User: The target is the periplasmic thioredoxin of cytochrome c-type biogenesis from Psychromonas, and the binder is a 91-residue minibinder.

Target sequence: MIKQTNLEQLQKSLSENETCVVNLTADWCSDCTDQSLNLETFSEKLSDKNINVYTLSMQKEKKVYLSPEHQSFTESVGGHGFPRTVLIINGKVIDAENVEIISATQLDELAQKFLQQL

Starting design: NRIKEVLIKIAKELGAKKYVGIQSYYVANLFLRSKKSLEEIKKIAEKALKEYGVKAEVTVTPKDDGFVNILFIPKGDEKFGEPDIFSYNEN

Modelled complex:
Amino acid sequence: MIKQTNLEQLQKSLSENETCVVNLTADWCSDCTDQSLNLETFSEKLSDKNINVYTLSMQKEKKVYLSPEHQSFTESVGGHGFPRTVLIINGKVIDAENVEIISATQLDELAQKFLQQL
Amino acid sequence: NRIKEVLIKIAKELGAKKYVGIQSYYVANLFLRSKKSLEEIKKIAEKALKEYGVKAEVTVTPKDDGFVNILFIPKGDEKFGEPDIFSYNEN
Repeated sequence: MIKQTNLEQLQKSLSENETCVVNLTADWCSDCTDQSLNLETFSEKLSDKNINVYTLSMQKEKKVYLSPEHQSFTESVGGHGFPRTVLIINGKVIDAENVEIISATQLDELAQKFLQQL
Repeated sequence: NRIKEVLIKIAKELGAKKYVGIQSYYVANLFLRSKKSLEEIKKIAEKALKEYGVKAEVTVTPKDDGFVNILFIPKGDEKFGEPDIFSYNEN
């Protein structure tokens, strides 16, 4: 299921060795809004493996991060580019290269890619 | 880079069994659970910075469930290192 989270909760998840997907967005991002129409179906494909899919906003306004920690996290996974869909395994970032994966078909392929890495 | 070593040193000194460290060139933070006071955590962080020769301002912020965030901002000409995120859980 899609769960909205925040950076503090995500850091707790990482520290607890959770395996999950986190979708980094920005409040101003229209691609993020378009992607959101397809995220529930994407999350259902991961649910057989009990993989939570989180969504997390990094910027309220264009180029303005919510905090220095949000900026540092964004840079640590590849920098600016929203939405960015990140695979985390046992609290470690495994695949953070997937930017602007928006359509249902693209997200289906991404889910299959992530499932193969589990 | 030296900031990653500083973050790990602090986590070990605090006895943290789980932590997340995040760095970029101009910001770093360490997120961990600790029962030590915020003042003691800040002193430990400042000692580790001095030991490794890293110049940074330290802010310690309490979070839920006994977690704290230790934020590092470089002073002067200091730059940390290539962006990185790392976590540790003893189990």

How does this design sit on the target?

Expert: It lays a five-stranded sheet across two helical stretches of the target, E8 to E16 and P68 to S76, and reaches target G91 and V93. Hydrophobic side chains mix with hydrogen bonds and salt bridges. All structures and binding outcomes here are computed, not measured. Each variant is compared with the template, the best design so far.

User: What does I22A/K63Q/F67R do? Binder I22 packs on target S72 and F73, K63 on target E8, and F67 on target K12.

Expert: Predicted affinity decreases sharply, and no reliable pose emerges. Alanine probably leaves a gap over target F73, while arginine may repel target K12.

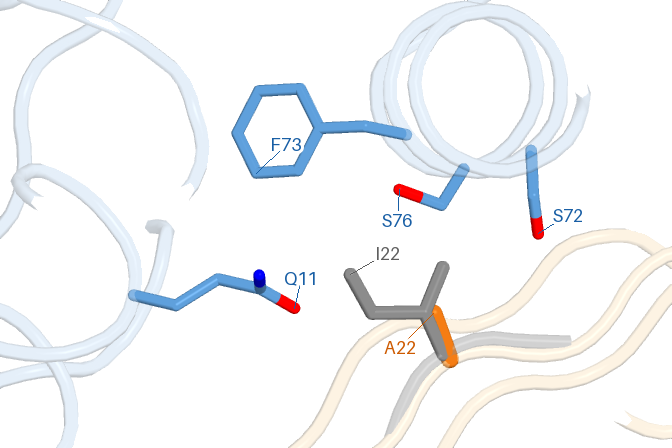
I22A laid onto the template's pose near target Q11, S72, F73 and S76, with the old side chain gray, the new one orange and target residues blue. The close-ups each come from a single predicted structure, whose polar contacts are dashed; the text counts only contacts that most of the models share.

User: And K18R/D64E/N69K? Binder K18 forms a salt bridge with target E16, D64 has a backbone hydrogen bond to target E8, and N69 hydrogen-bonds to target E69.

Expert: Computed binding goes down steeply, leaving the binder's position uncertain. All three side chains grow, so crowding is possible, but no single mutation can be blamed.

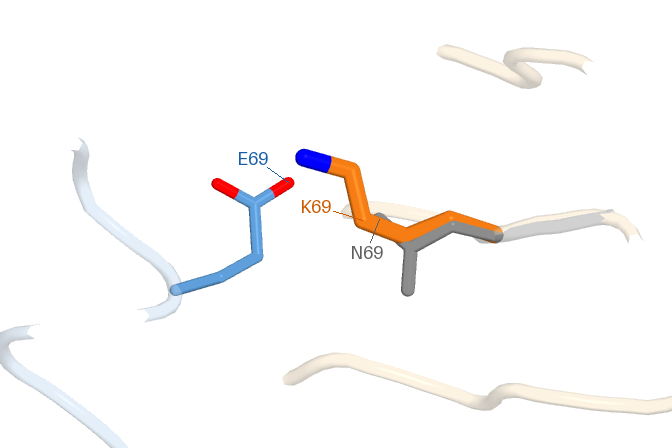
N69K laid onto the template's pose beside target E69.

User: What about D64Y alone? Besides its backbone bond, the aspartate packs on target E8, like charge against like.

Expert: The modelled interface deteriorates. The tyrosine only grazes target E8, the backbone bond disappears, and binder R33 comes near the similarly charged target K12. Losing that bond may cost more than removing the repulsion gains.

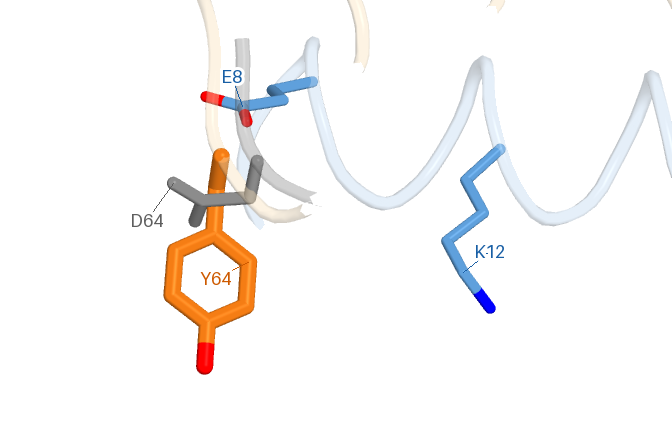
D64Y with target E8 and K12.

User: How does Q23Y/K63E/D84E fare? Binder Q23 brushes target S72 and S76, D84 brushes target S76, and K63 rests on target E8.

Expert: It is far less likely to bind, by the model, and has no dependable pose. K63E puts a negative charge beside target E8, a plausible contributor.

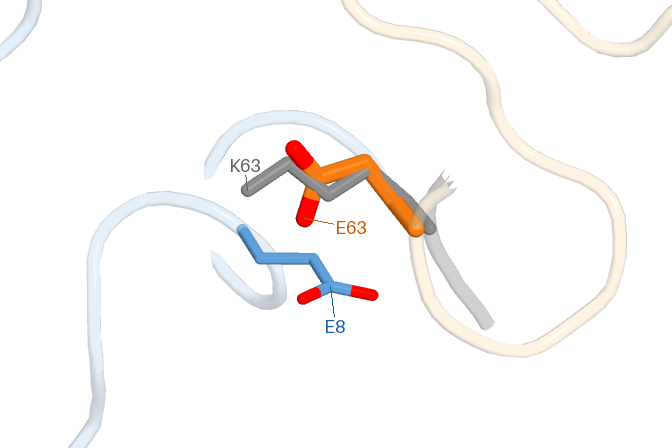
K63E laid onto the template's pose beside target E8.

User: Take I85R/N91D. Binder I85 packs on target F73, S76 and V93, while N91 has no lasting contact.

Expert: There is a large decrease in predicted affinity, with no settled placement. Arginine probably suits the mostly hydrophobic patch under binder position 85 poorly, though N91D may also matter.

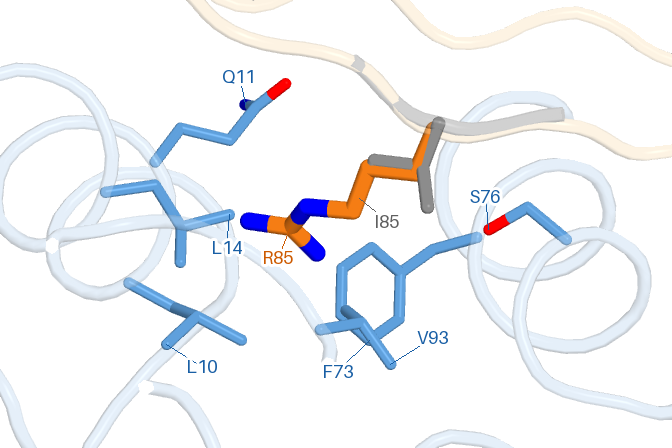
I85R laid onto the template's pose among target L10, Q11, L14, F73, S76 and V93.

User: What happens with V27T/K63Y/F67T? Binder V27 lies on target P68 and S72, K63 on target E8, and F67 on target K12.

Expert: The modelled interface deteriorates badly, and its geometry is uncertain. Both threonines reduce nonpolar surface, which could weaken packing on both target helices.

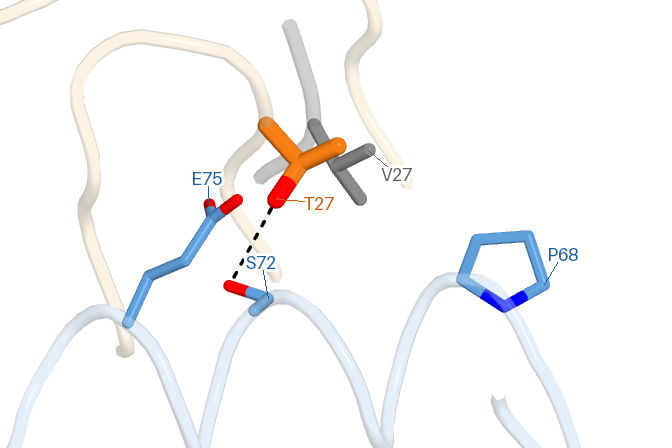
V27T with target P68, S72 and E75.

User: And S24R/N29D/D84A? Binder S24 hydrogen-bonds to target E75, N29 bonds to target Q11 and packs on target E69, and D84 skims target S76.

Expert: Computed binding goes far down, without a trustworthy pose. Aspartate may repel target E69, and arginine may be too long to replace serine's close hydrogen bond.

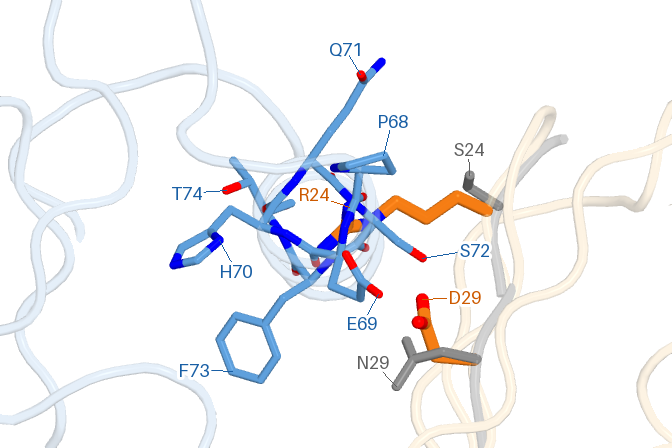
S24R and N29D laid onto the template's pose along target P68 to T74.

User: What of F31V/I85S/N89K? Binder F31 covers target E8, Q11 and K12, I85 covers target F73, S76 and V93, and N89 bonds to the backbone of target S15.

Expert: By the model, this variant is much less likely to bind, and it cannot be placed reliably. Shrinking two hydrophobic side chains probably removes considerable packing.

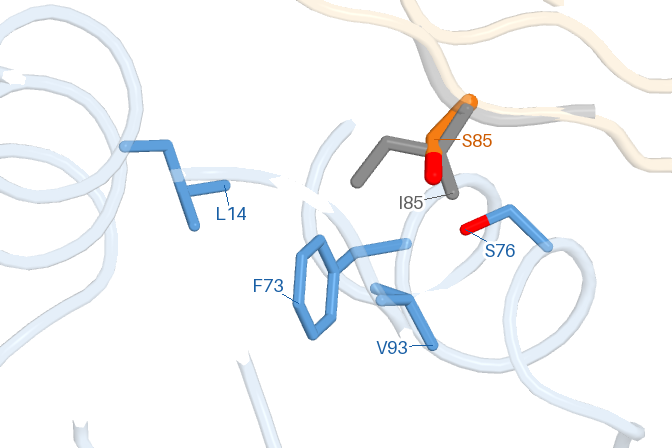
I85S laid onto the template's pose near target L14, F73, S76 and V93.

User: Consider D65L/N69Q/I85F. Binder D65 makes a salt bridge with target K12, N69 bonds to target E69, and I85 sits on target F73, S76 and V93.

Expert: Predicted affinity decreases greatly, and no clear pose forms. Leucine cannot keep the salt bridge, and phenylalanine, though hydrophobic, may not fit isoleucine's space.

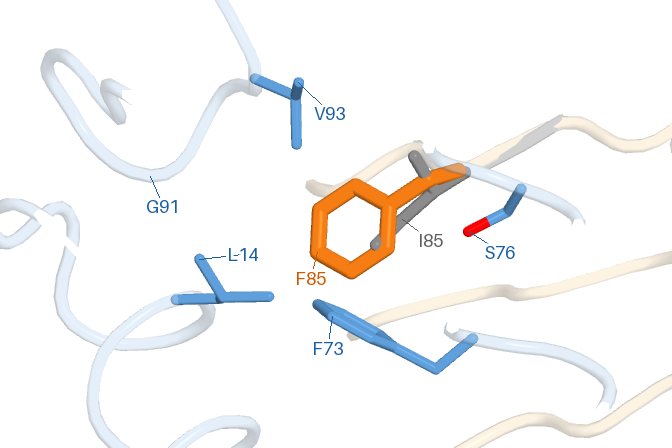
I85F laid onto the template's pose near target L14, F73, S76, G91 and V93.

User: How about I22K/A28S/K63H? Binder I22 contacts target S72 and F73, A28 just reaches target S72, and K63 meets target E8.

Expert: A severe deterioration of the modelled interface leaves the pose undetermined. Burying lysine against target F73 is one possible cost among three mutations.

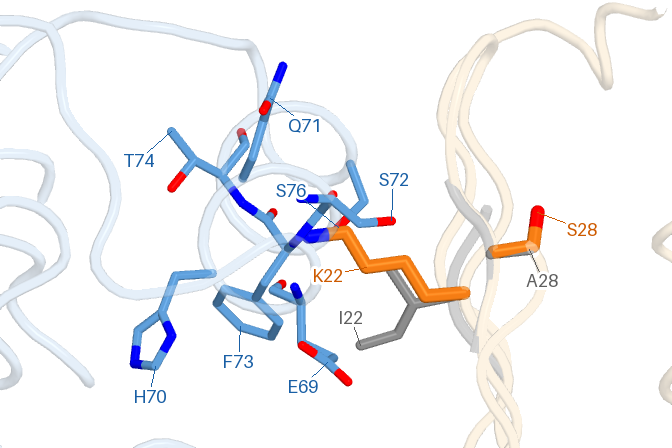
I22K and A28S laid onto the template's pose near target E69 to T74 and S76.

User: And V20T/V27P/L71E? Binder V20 packs on target L14 and S15, V27 on target P68 and S72, and L71 on target P68 and E69.

Expert: Computed binding goes down heavily, with no convincing pose. Proline could distort the binder's strand, and the new glutamate would face the negative target E69.

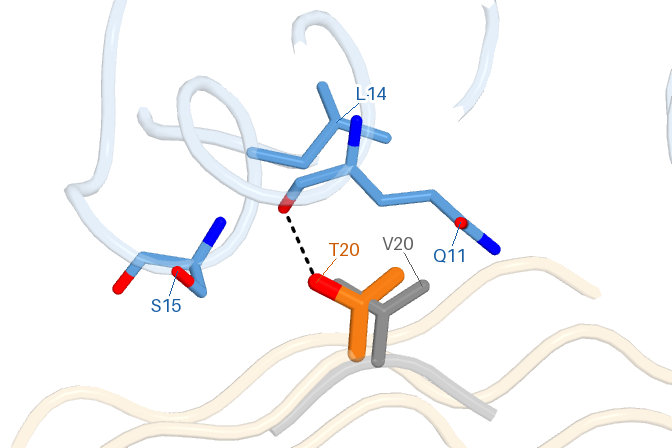
V20T with target Q11, L14 and S15.

User: What does K18S do? The lysine packs on target E16 and forms a salt bridge with it.

Expert: Predicted affinity increases, and this becomes the template. The serine packs on target S15 instead, while binder D64 stops packing on target E8. The salt bridge is evidently dispensable. A short side chain may sit more easily here, but the contacts do not clearly explain the gain.

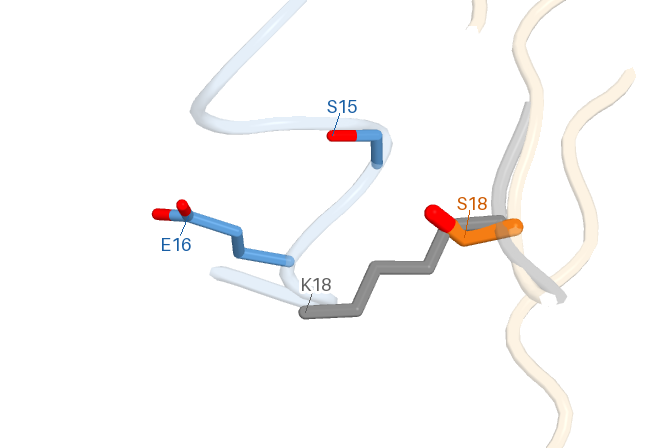
K18S with target S15 and E16.

User: Next is R33K/D64S. Binder R33 has no steady contact, and D64 keeps its backbone bond to target E8, with their negative charges close.

Expert: The modelled interface improves, so both mutations are carried forward. Binder S64 retains the backbone bond and adds hydrogen bonds to target E8 and K12. Binder K33 makes no regular contact, and S87 loses a backbone bond to target K92. Serine probably relieves repulsion while preserving the bond that tyrosine loses, though its effect is not isolated.

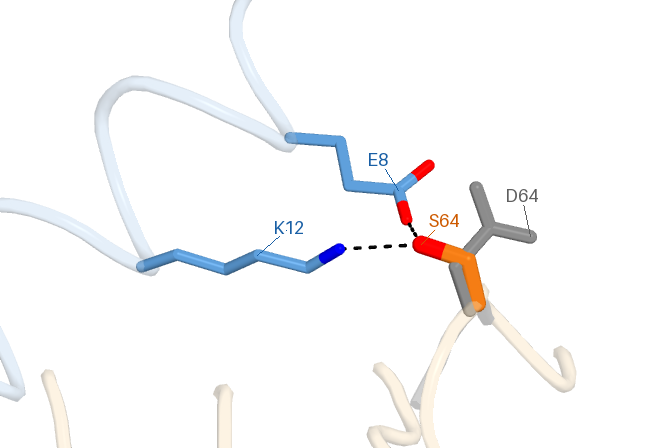
D64S with target E8 and K12.

User: What about F31P/D84F/N91A? Binder F31 spans target E8, Q11 and K12, D84 grazes target S76, and N91 grazes target N17.

Expert: The model rates it far less likely to bind and finds no firm pose. Proline removes the aromatic ring and a backbone hydrogen-bond donor, possibly harming both packing and sheet.

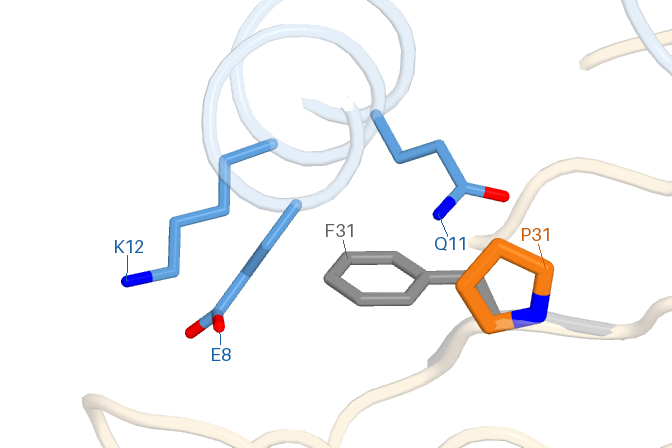
F31P laid onto the template's pose near target E8, Q11 and K12.

User: And Q23H/F31H? Binder Q23 lightly touches target S72 and S76, and F31 lies across target E8, Q11 and K12.

Expert: Computed binding goes down a long way. Binder H23 keeps the same faint contacts, but H31 packs only on target Q11, and binder S64 loses its bond to target K12. This suggests that a smaller, polar ring cannot cover the helix as phenylalanine does, although Q23H may contribute.

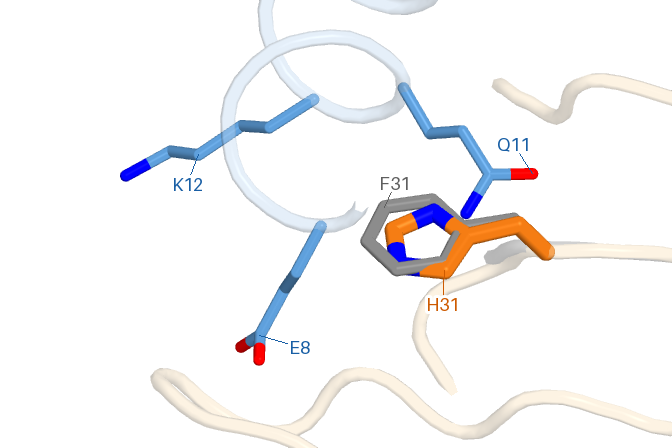
F31H with target E8, Q11 and K12.

User: How does V27I/I44V/S87A fare? Binder V27 packs on target P68 and S72, with a backbone bond to the latter. Binder I44 has no steady contact, and S87 bonds to the backbone of target G91.

Expert: It is more likely to bind, by the model, and becomes the template. Binder I27 keeps valine's contacts and adds target Q71, A87 packs on target G91, and V44 stays off the interface. Binder V20 and I22 gain target Q11, V20 loses target L14, and binder N89 shifts its packing from target N17 to E16. Fuller nonpolar packing may explain the gain, which belongs to the set as a whole.

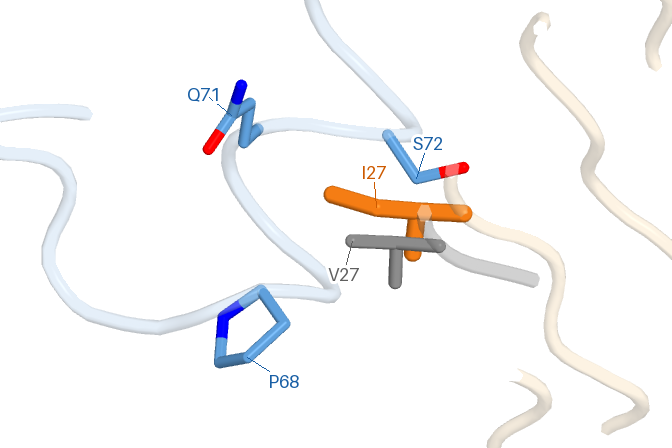
V27I with target P68, Q71 and S72.

User: What about E5N/Y26H/E82P? None of these three binder residues touches the target consistently.

Expert: Computed binding goes up, and all three join the template. Binder H26 hydrogen-bonds to target E75, while N5 and P82 make no steady contact. That bond may help, as might removing two negative charges near an acidic target or stiffening a loop with proline.

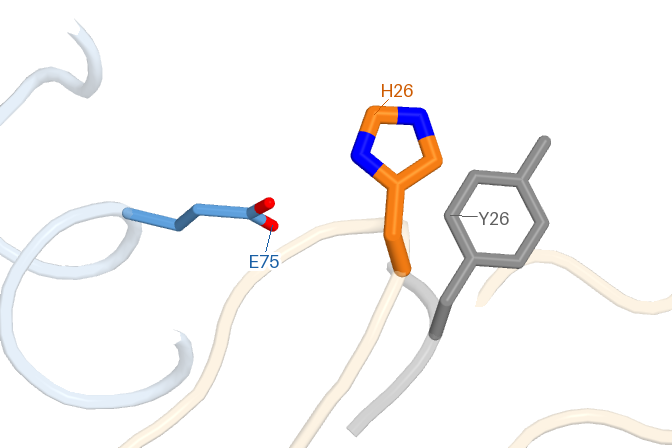
Y26H with target E75.

User: And Q23L/S24P/I85K? Binder Q23 brushes target S76, S24 bonds to target E75, and I85 packs on target F73, S76 and V93.

Expert: Predicted affinity decreases drastically, and the pose becomes unreliable. Proline lacks serine's hydroxyl, and lysine brings charge to a hydrophobic patch, so either could be responsible.

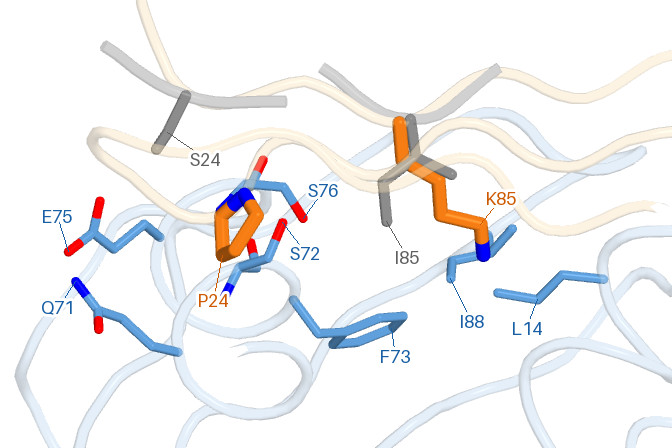
I85K and S24P laid onto the template's pose near target L14, Q71, S72, F73, E75, S76 and I88.

User: What does V20T do alone? In this template, the valine packs on target Q11, L14 and S15.

Expert: The modelled interface deteriorates. Threonine hydrogen-bonds to the backbone of target Q11 and S15 but packs only on target L14, and binder H26 loses its bond to target E75. Since the two side chains are similar in shape, the site seems to prefer nonpolar packing to extra hydrogen bonds.

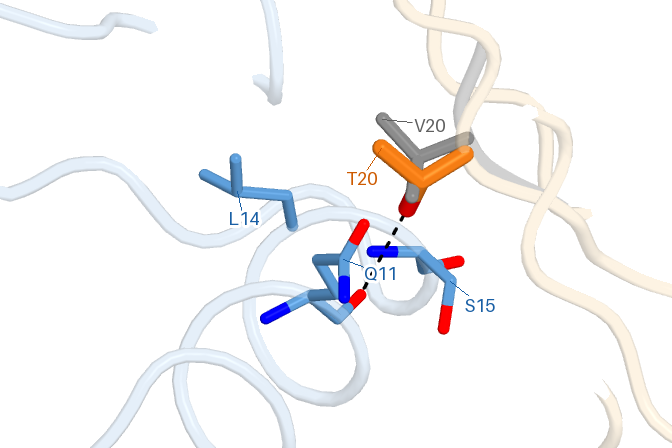
V20T with target Q11, L14 and S15.

User: Which design is best overall, and what does this target want?

Expert: The best carries E5N/K18S/Y26H/V27I/R33K/I44V/D64S/E82P/S87A. Its predicted affinity is far above the starting design's, and its interface is modelled with confidence.

Final design: NRIKNVLIKIAKELGAKSYVGIQSYHIANLFLKSKKSLEEIKKVAEKALKEYGVKAEVTVTPKSDGFVNILFIPKGDEKFGPPDIFAYNEN

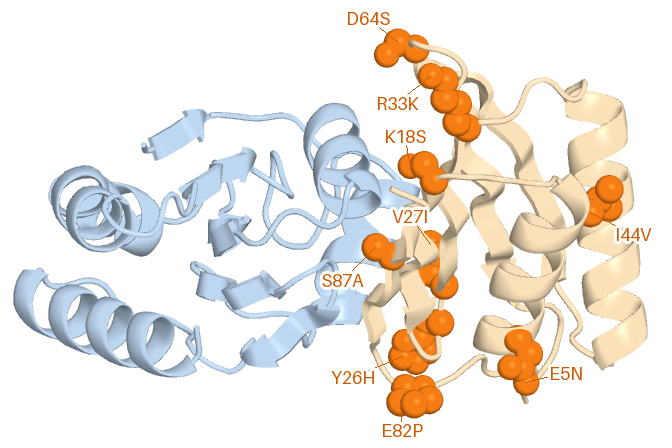
The final complex, with the target pale blue, the binder pale orange and side chains that differ from the start as orange spheres.

The predictions favor a hydrophobic sheet face: binder V20 on target Q11, L14 and S15, I22 and I85 around target F73, I27 and L71 on target P68, and aromatic F31 and F67 against target K12, with F31 also covering target E8 and Q11.

Around that face, they favor compact polar side chains: binder S64 for target E8 and K12, S24 and H26 for target E75, N29 for target Q11 and S72, N69 for target E69, and N89 for the backbone of target S15. Binder D65 keeps its salt bridge with target K12, while small residues suit binder positions 18 and 87.

Single mutations argue against threonine at binder position 20 and tyrosine at 64. Less certainly, because the mutations come in groups, the predictions disfavor shrinking or charging the hydrophobic contacts, placing acids beside target E8 or E69, and putting proline in the contacting strands.